The nanobody covered a patch of its target built from a long, polar loop, the short helical stretch that follows it, and the edges of nearby strands. The target was a DUF1027 domain-containing protein from Bacillota, and the sequence may represent just one domain of it.

Target sequence: MIVSRYRYQVVKTHLVEFDEELFYQKLTEILEKYDVIVGDFSGGQLRLKGFYYNERKNVPLDLKCVTIPEYIAEYCAYGCPYYVVEKIVPKQHSEEWTTSKK

Starting nanobody: QVQLVESGGGLVQAGGSLRLSCAASGFTFSRSIMWWYRQAPGKEREWVAAINVGSGDIWYADSVKGRFTISRDNAKNTVYLQMNSLKPEDTAVYYCNVAVFRNRIFADNYWGQGTQVTVSA

Predicted structure:
Amino acid sequence: MIVSRYRYQVVKTHLVEFDEELFYQKLTEILEKYDVIVGDFSGGQLRLKGFYYNERKNVPLDLKCVTIPEYIAEYCAYGCPYYVVEKIVPKQHSEEWTTSKK
Amino acid sequence: QVQLVESGGGLVQAGGSLRLSCAASGFTFSRSIMWWYRQAPGKEREWVAAINVGSGDIWYADSVKGRFTISRDNAKNTVYLQMNSLKPEDTAVYYCNVAVFRNRIFADNYWGQGTQVTVSA
Repeated sequence: MIVSRYRYQVVKTHLVEFDEELFYQKLTEILEKYDVIVGDFSGGQLRLKGFYYNERKNVPLDLKCVTIPEYIAEYCAYGCPYYVVEKIVPKQHSEEWTTSKK
Repeated sequence: QVQLVESGGGLVQAGGSLRLSCAASGFTFSRSIMWWYRQAPGKEREWVAAINVGSGDIWYADSVKGRFTISRDNAKNTVYLQMNSLKPEDTAVYYCNVAVFRNRIFADNYWGQGTQVTVSA
């Protein structure tokens, strides 16, 4: 039994409400390494895909958040339900706990 | 106002070279990802190349890899596409595109007007 070590907050929804229970049922340990997860229902079932923050270096281009609209467009022309959630990471006392641009 | 202005297109013989430029304004250029796309008559617009923020990573479509080179000059707010060993199949309108980040997750995309490249046999 796999139990997630992280919580996620909704930053965008489109034509669907975030179903937290279903999300954790589909979440995998590999997906937990990403900054952001997109859940879509283009195939009628929830599918999860991980993305990295836009300014990260040394990550694949197609895994940057800026490419989320293109990912969605590939699967949905009109009305694909999806949501975007961000992994919650405890903040340090300083708001910017890393000085290398996030 | 975000503006992207492409230039450097023209007519060239197969095997020749062209260098495209995209002059950018109205946003923080060095903190944006820049793309080149192209659209041939009767076809969907297709991605050609991308360059990461700053002087970061570079990516190419398989069809142009080894022949085209993307670069940026952050002091001049300009992205370039050096196109060598041109083929008739490279004939298209070439577009510059920028993703201007609203935050670390979301961005807005802006397009230039395009510049025509025609490669004759």

Residues are numbered sequentially along each chain, not by an antibody scheme. On the target, the loop ran from Y53 to P60, with L61, K64, C65 and V66 beyond it, while the strands contributed V11, K12, V36 and E86. At the start, the binder's CDR3 lay across the strand residues, the beginning of the loop and V66, and CDR1 and CDR2 met the loop and the helical stretch. All structures and effects on binding described here were predicted by computer, not measured.

Each round made replacements in the template, meaning the best design so far, and was judged against it. Replacements were carried forward only when they produced a new template.

## Round 1: CDR1 and CDR2

R31→K + S32→A + N52→D was predicted to be beneficial. The binder's N52 had only grazed target R56, K57 and K64, whereas D52 formed a salt bridge with K64. K31 gave up the arginine's salt bridge to target E55, but binder R104 took over that partner, leaving E86. Position 32 made no steady contact either way. The new charge pair at K64 was a plausible source of the gain, although no replacement was tested alone. This design became the template.

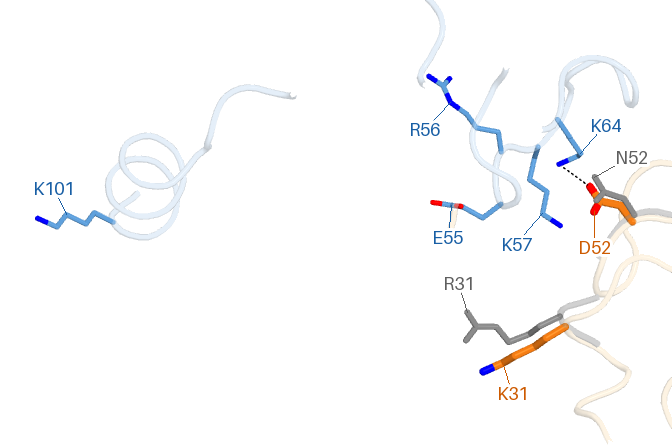
N52→D and R31→K near target E55, R56, K57 and K64, with old side chains gray, new ones orange and target residues blue. Throughout, dashed lines are the polar contacts of just the one model drawn; the text follows the consensus of the predictions, so the two can differ.

## Round 2: positions 105 and 106

With I105→Y + F106→N, predicted affinity fell sharply. The binder's I105 had nestled among target V11, V36, Y53, C65 and E86, while F106 rested against V11 and K12. The variant could not be placed with confidence. Tyrosine may have been too bulky for the first site, and asparagine too small and polar for the second.

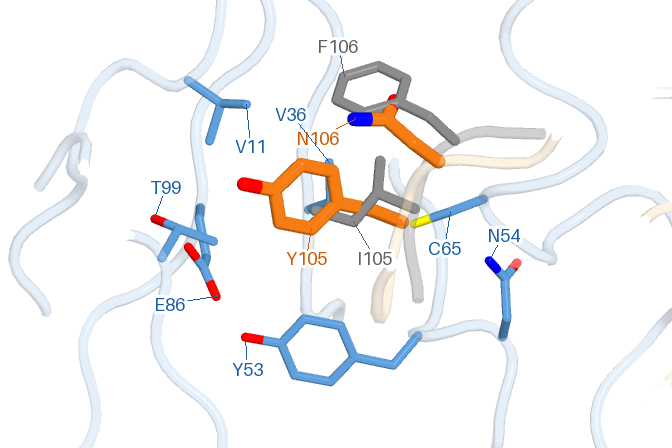
I105→Y and F106→N with target V11, V36, Y53, N54, C65 and E86.

## Round 3: positions 33, 99 and 101

I33→Q + A99→K + F101→R was predicted to be very damaging, and no reliable complex emerged. In the template, all three binder residues lay near target V66, with F101 also against N54 and I33 brushing K64. Polar and charged groups probably suited the neighbourhood of a valine poorly.

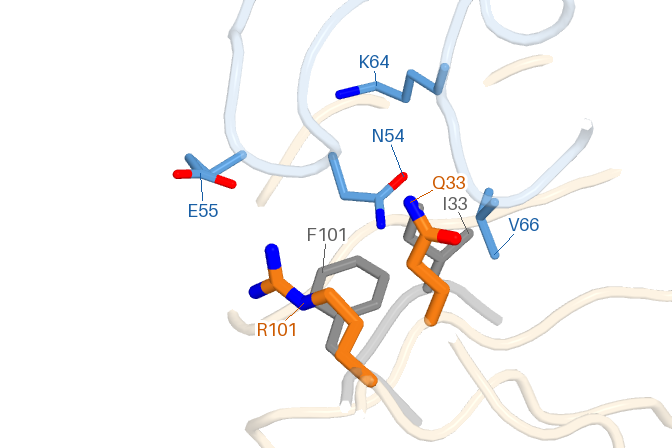
F101→R and I33→Q beside target N54, E55, K64 and V66.

## Round 4: positions 52, 57 and 101

Predicted binding was much weaker for D52→E + D57→G + F101→N, whose orientation on the target was uncertain. Glutamate lengthened the binder's partner for K64, glycine removed the side chain that hydrogen-bonded to the backbone of target N58, and asparagine removed the ring beside N54 and V66. Any of these could have contributed.

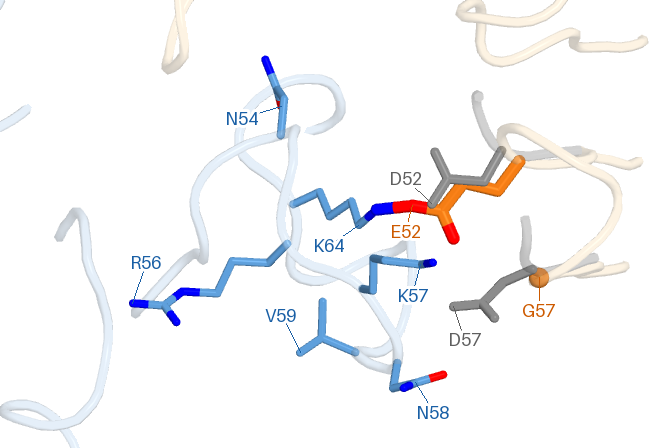
D52→E and D57→G with target N54, R56, K57, N58, V59 and K64.

## Round 5: positions 57, 101 and 104

D57→R + F101→L + R104→I was predicted to be strongly deleterious. No dependable binding mode was found. Arginine at 57 put a positive charge near target R56 and K57, where repulsion was plausible. Isoleucine could not reproduce the salt bridge from binder R104 to target E55, and leucine lacked the flat face of F101.

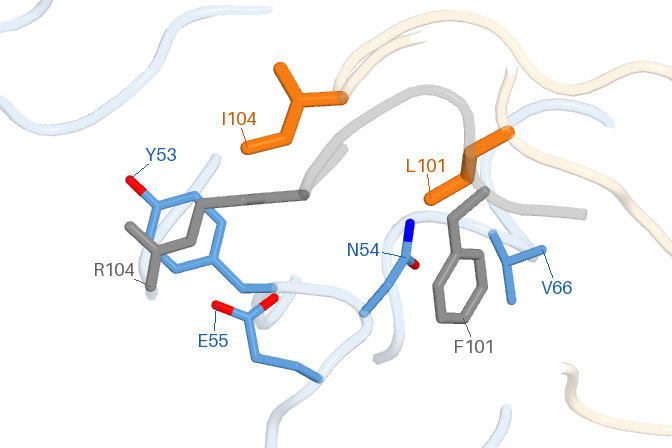
R104→I and F101→L, laid onto the template's pose, with target Y53, N54, E55 and V66.

## Round 6: positions 104 and 106

R104→Y + F106→V was predicted to be very harmful, leaving the arrangement of the complex unresolved. Besides reaching E55, binder R104 had lain against target Y53 and hydrogen-bonded through its backbone to N54. Tyrosine kept those backbone atoms but may have positioned them differently, and valine offered less surface than phenylalanine to V11 and K12.

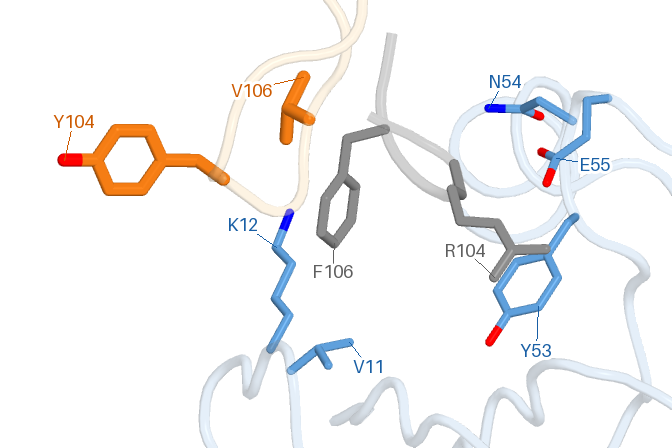
R104→Y and F106→V, overlaid on the template's pose, with target V11, K12, Y53, N54 and E55.

## Round 7: positions 59 and 105

For W59→F + I105→R, predicted affinity fell steeply, and no convincing fit was obtained. Phenylalanine shrank the binder's ring that covered target L61 and K64. Arginine brought a long, charged chain into the mostly nonpolar site of I105, probably a poor match even with target E86 nearby.

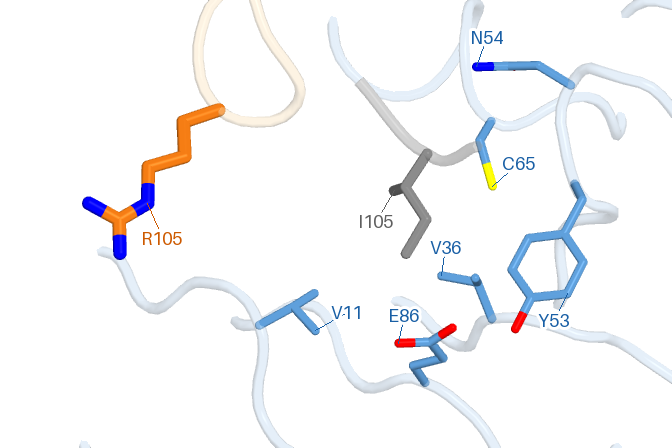
I105→R, placed on the template's pose, among target V11, V36, Y53, N54, C65 and E86.

## Round 8: positions 55 and 106

S55→T + F106→Y was predicted to be advantageous. The binder's S55 had made no lasting contact, but threonine, with its extra methyl group, lay against target K57. Y106 kept a ring on V11, though it no longer met K12. Elsewhere, binder I33 gained contact with L61, A107 with V66, and the backbone of N103 with N54, while F101 left V66 and R104 loosened from E55. The benefit may have come from this broader settling. Both replacements entered the template, joining those from round 1.

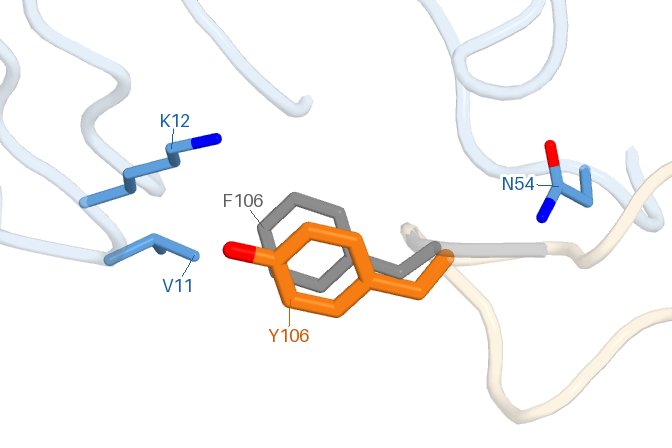
F106→Y beside target V11, K12 and N54.

## Round 9: positions 101 and 105

F101→V + I105→V made predicted binding far weaker. The binder's V101 still touched target N54 but not E55. V105 kept its backbone hydrogen bond to N54 and its contacts with Y53 and C65, yet lost V11, V36 and E86. Although only one carbon shorter than isoleucine, valine apparently left the site underfilled.

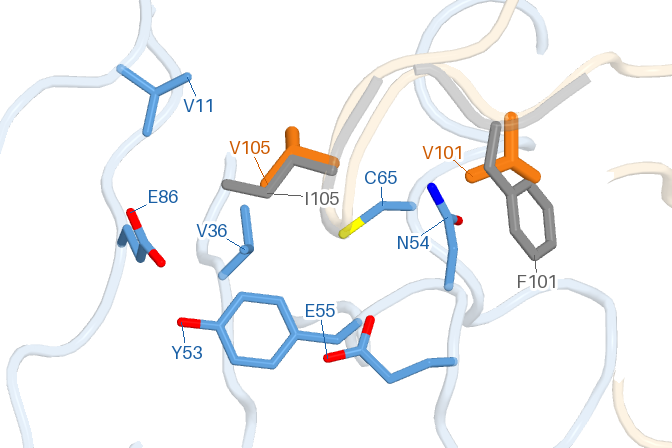
I105→V and F101→V with target V11, V36, Y53, N54, E55, C65 and E86.

## Round 10: positions 52, 57 and 106

D52→T + D57→M + Y106→G was predicted to be highly damaging, and the binder had no well-defined position. The replacements took away two acidic groups facing the target's basic stretch from R56 to K64, along with the ring on V11. Their separate costs could not be distinguished.

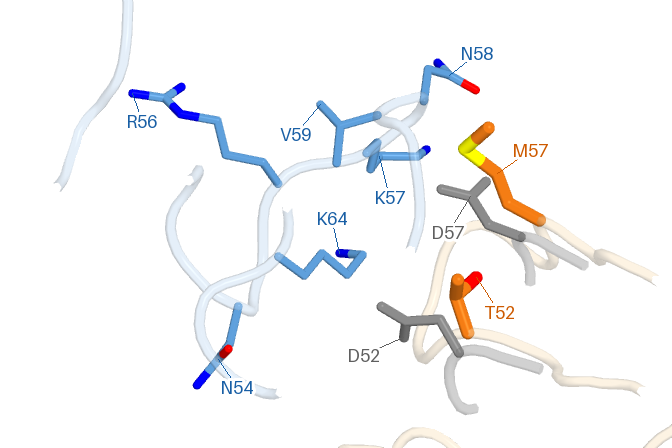
D57→M and D52→T, laid onto the template's pose, with target N54, R56, K57, N58, V59 and K64.

## Round 11: positions 101 and 106

F101→W + Y106→F was predicted to be neutral. Tryptophan covered target N54 and E55 as phenylalanine had, and F106 met both V11 and K12. Binder R104 regained contact with E55, while I33 slipped from L61 and A107 from V66. Both positions seemed to accept a different aromatic ring, but the template was unchanged.

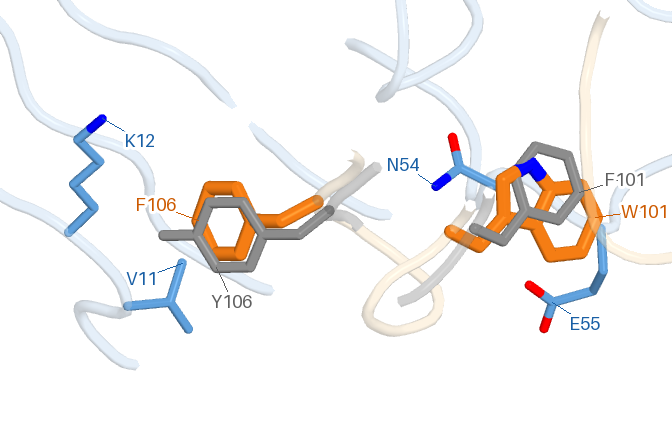
Y106→F and F101→W with target V11, K12, N54 and E55.

## Round 12: positions 57, 103 and 106

Predicted affinity fell greatly with D57→E + N103→L + Y106→T. The binder's E57 and L103 preserved the hydrogen bonds to target N58 and N54, respectively. T106 added a backbone bond to N54 but lost V11, and the salt bridge from binder D52 to K64 disappeared. A new hydrogen bond from framework Y37 to target E70 evidently did not compensate.

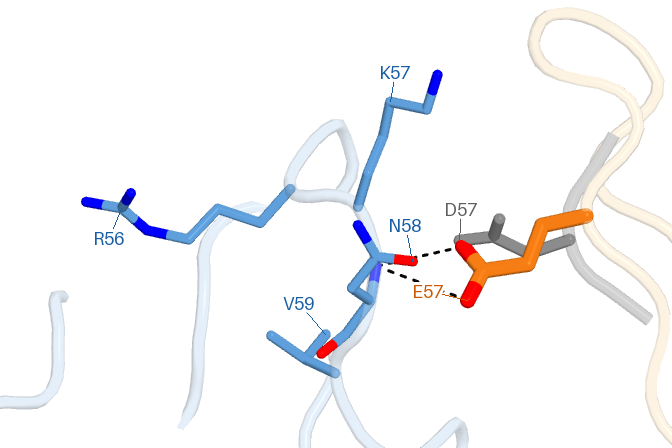
D57→E next to target R56, K57, N58 and V59.

## Round 13: positions 33 and 55

I33→L + T55→P was predicted to be markedly deleterious. The binder's I33 had fitted against target L61 and K64, whereas leucine only skimmed L61 and V66. Proline lost the contact with K57 and, by restricting the backbone, may have distorted CDR2. Leucine and isoleucine are the same size, so the poorer fit at 33 suggested that branching mattered.

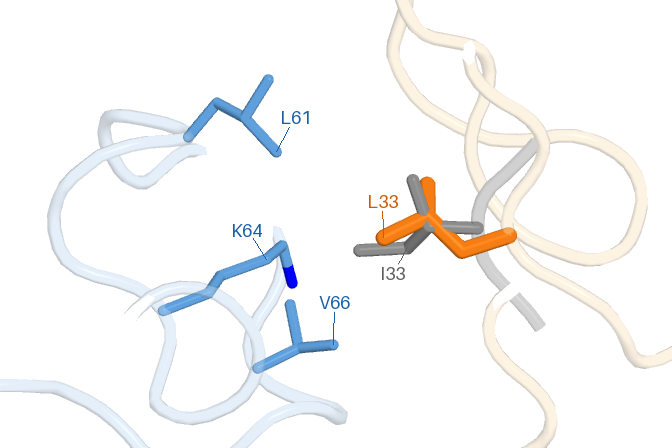
I33→L with target L61, K64 and V66.

## Round 14: positions 55, 101 and 106

With T55→S + F101→L + Y106→G, predicted binding was much weaker. Serine let go of target K57, leucine exchanged E55 for V66 while staying on N54, and glycine left V11 uncovered. Binder I33 also drew away from L61 and K64, so the smaller side chains appeared to loosen the interface beyond their own sites.

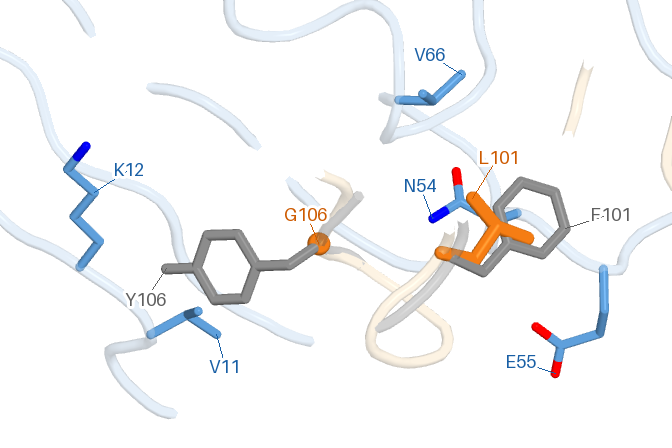
F101→L and Y106→G near target V11, K12, N54, E55 and V66.

## Round 15: positions 52 and 57

D52→E + D57→S was predicted to be harmful, though less so than the other losses. The binder's E52 maintained the salt bridge with target K64, but S57 lost the hydrogen bond to N58 and merely brushed L61. Binder I33 and W59 parted from K64, and T55 from K57. Keeping the charge pair was apparently insufficient once the surrounding fit changed.

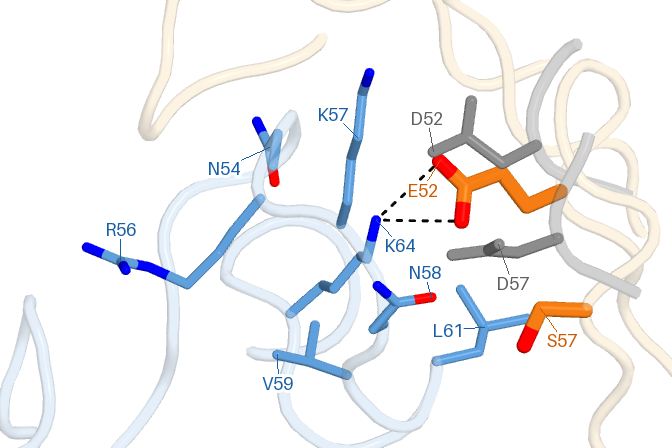
D52→E and D57→S with target N54, R56, K57, N58, V59, L61 and K64.

## Round 16: positions 52, 104 and 105

D52→S + R104→T + I105→S was predicted to be severely damaging and gave no trustworthy model of the complex. Small hydroxyl-bearing residues replaced the binder's acidic partner for K64, its long side chain on Y53, and the isoleucine reaching V11 and V36. They probably supplied neither the charge nor the bulk those sites favored.

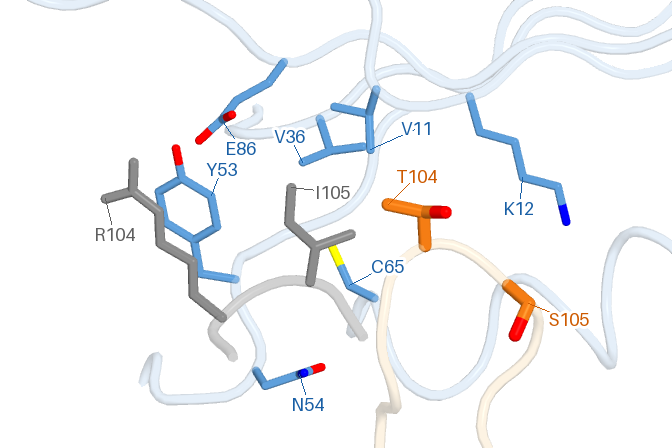
I105→S and R104→T, overlaid on the template's pose, with target V11, K12, V36, Y53, N54, C65 and E86.

## Round 17: positions 33, 104 and 106

I33→S + R104→E + Y106→P lowered predicted affinity drastically, and the binder's placement was doubtful. Serine removed nonpolar surface from beside target L61, and glutamate brought a negative charge near E55 and E86. Proline replaced the ring on V11 and may have bent the CDR3 backbone that bonded to N54.

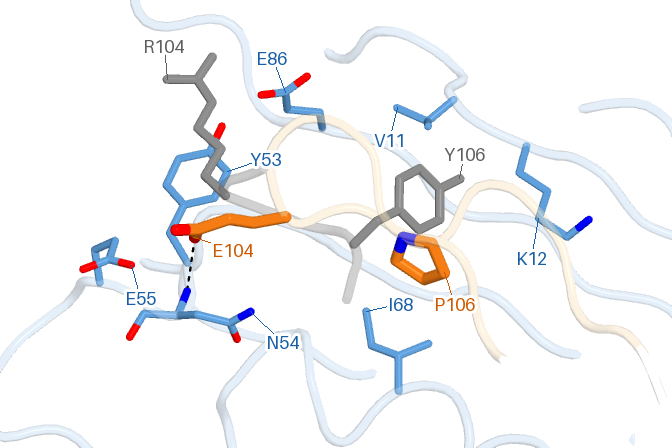
R104→E and Y106→P with target V11, K12, Y53, N54, E55, I68 and E86.

## What the predictions favored

The best design was the template from round 8, carrying R31→K + S32→A + N52→D + S55→T + F106→Y. Its predicted binding was far stronger than that of the starting nanobody, and its interface was modelled with confidence.

Final nanobody: QVQLVESGGGLVQAGGSLRLSCAASGFTFSKAIMWWYRQAPGKEREWVAAIDVGTGDIWYADSVKGRFTISRDNAKNTVYLQMNSLKPEDTAVYYCNVAVFRNRIYADNYWGQGTQVTVSA

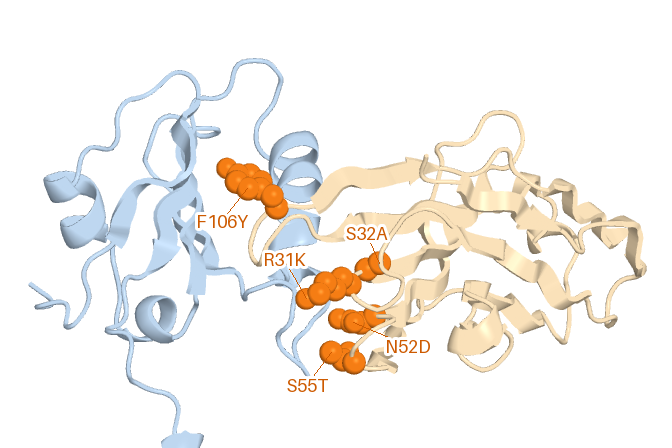
The whole final complex, with the target pale blue, the binder pale orange and side chains that differ from the start as orange spheres.

Because replacements always came in groups, the preferences at single positions were inferences. In the binder's CDR3, the predictions favored isoleucine at 105, filling the site formed by target V11, V36, Y53, C65 and E86, and arginine at 104 against Y53. The backbones of 103 to 105 held target N54. Aromatic rings were preferred on either side: phenylalanine or tryptophan at 101 over N54 and E55, and tyrosine or phenylalanine at 106 over V11. A107 rested on V66.

In CDR1 and CDR2, the predictions favored aspartate at 52 for target K64, aspartate at 57 for the backbone of N58, and threonine at 55 against K57. Binder I33, W35 and W59 supplied nonpolar cover for L61. The changes to avoid were nonaromatic residues at 101 or 106, smaller, bulkier or charged residues at 105, loss of R104 or either aspartate, and even modest reshaping of I33.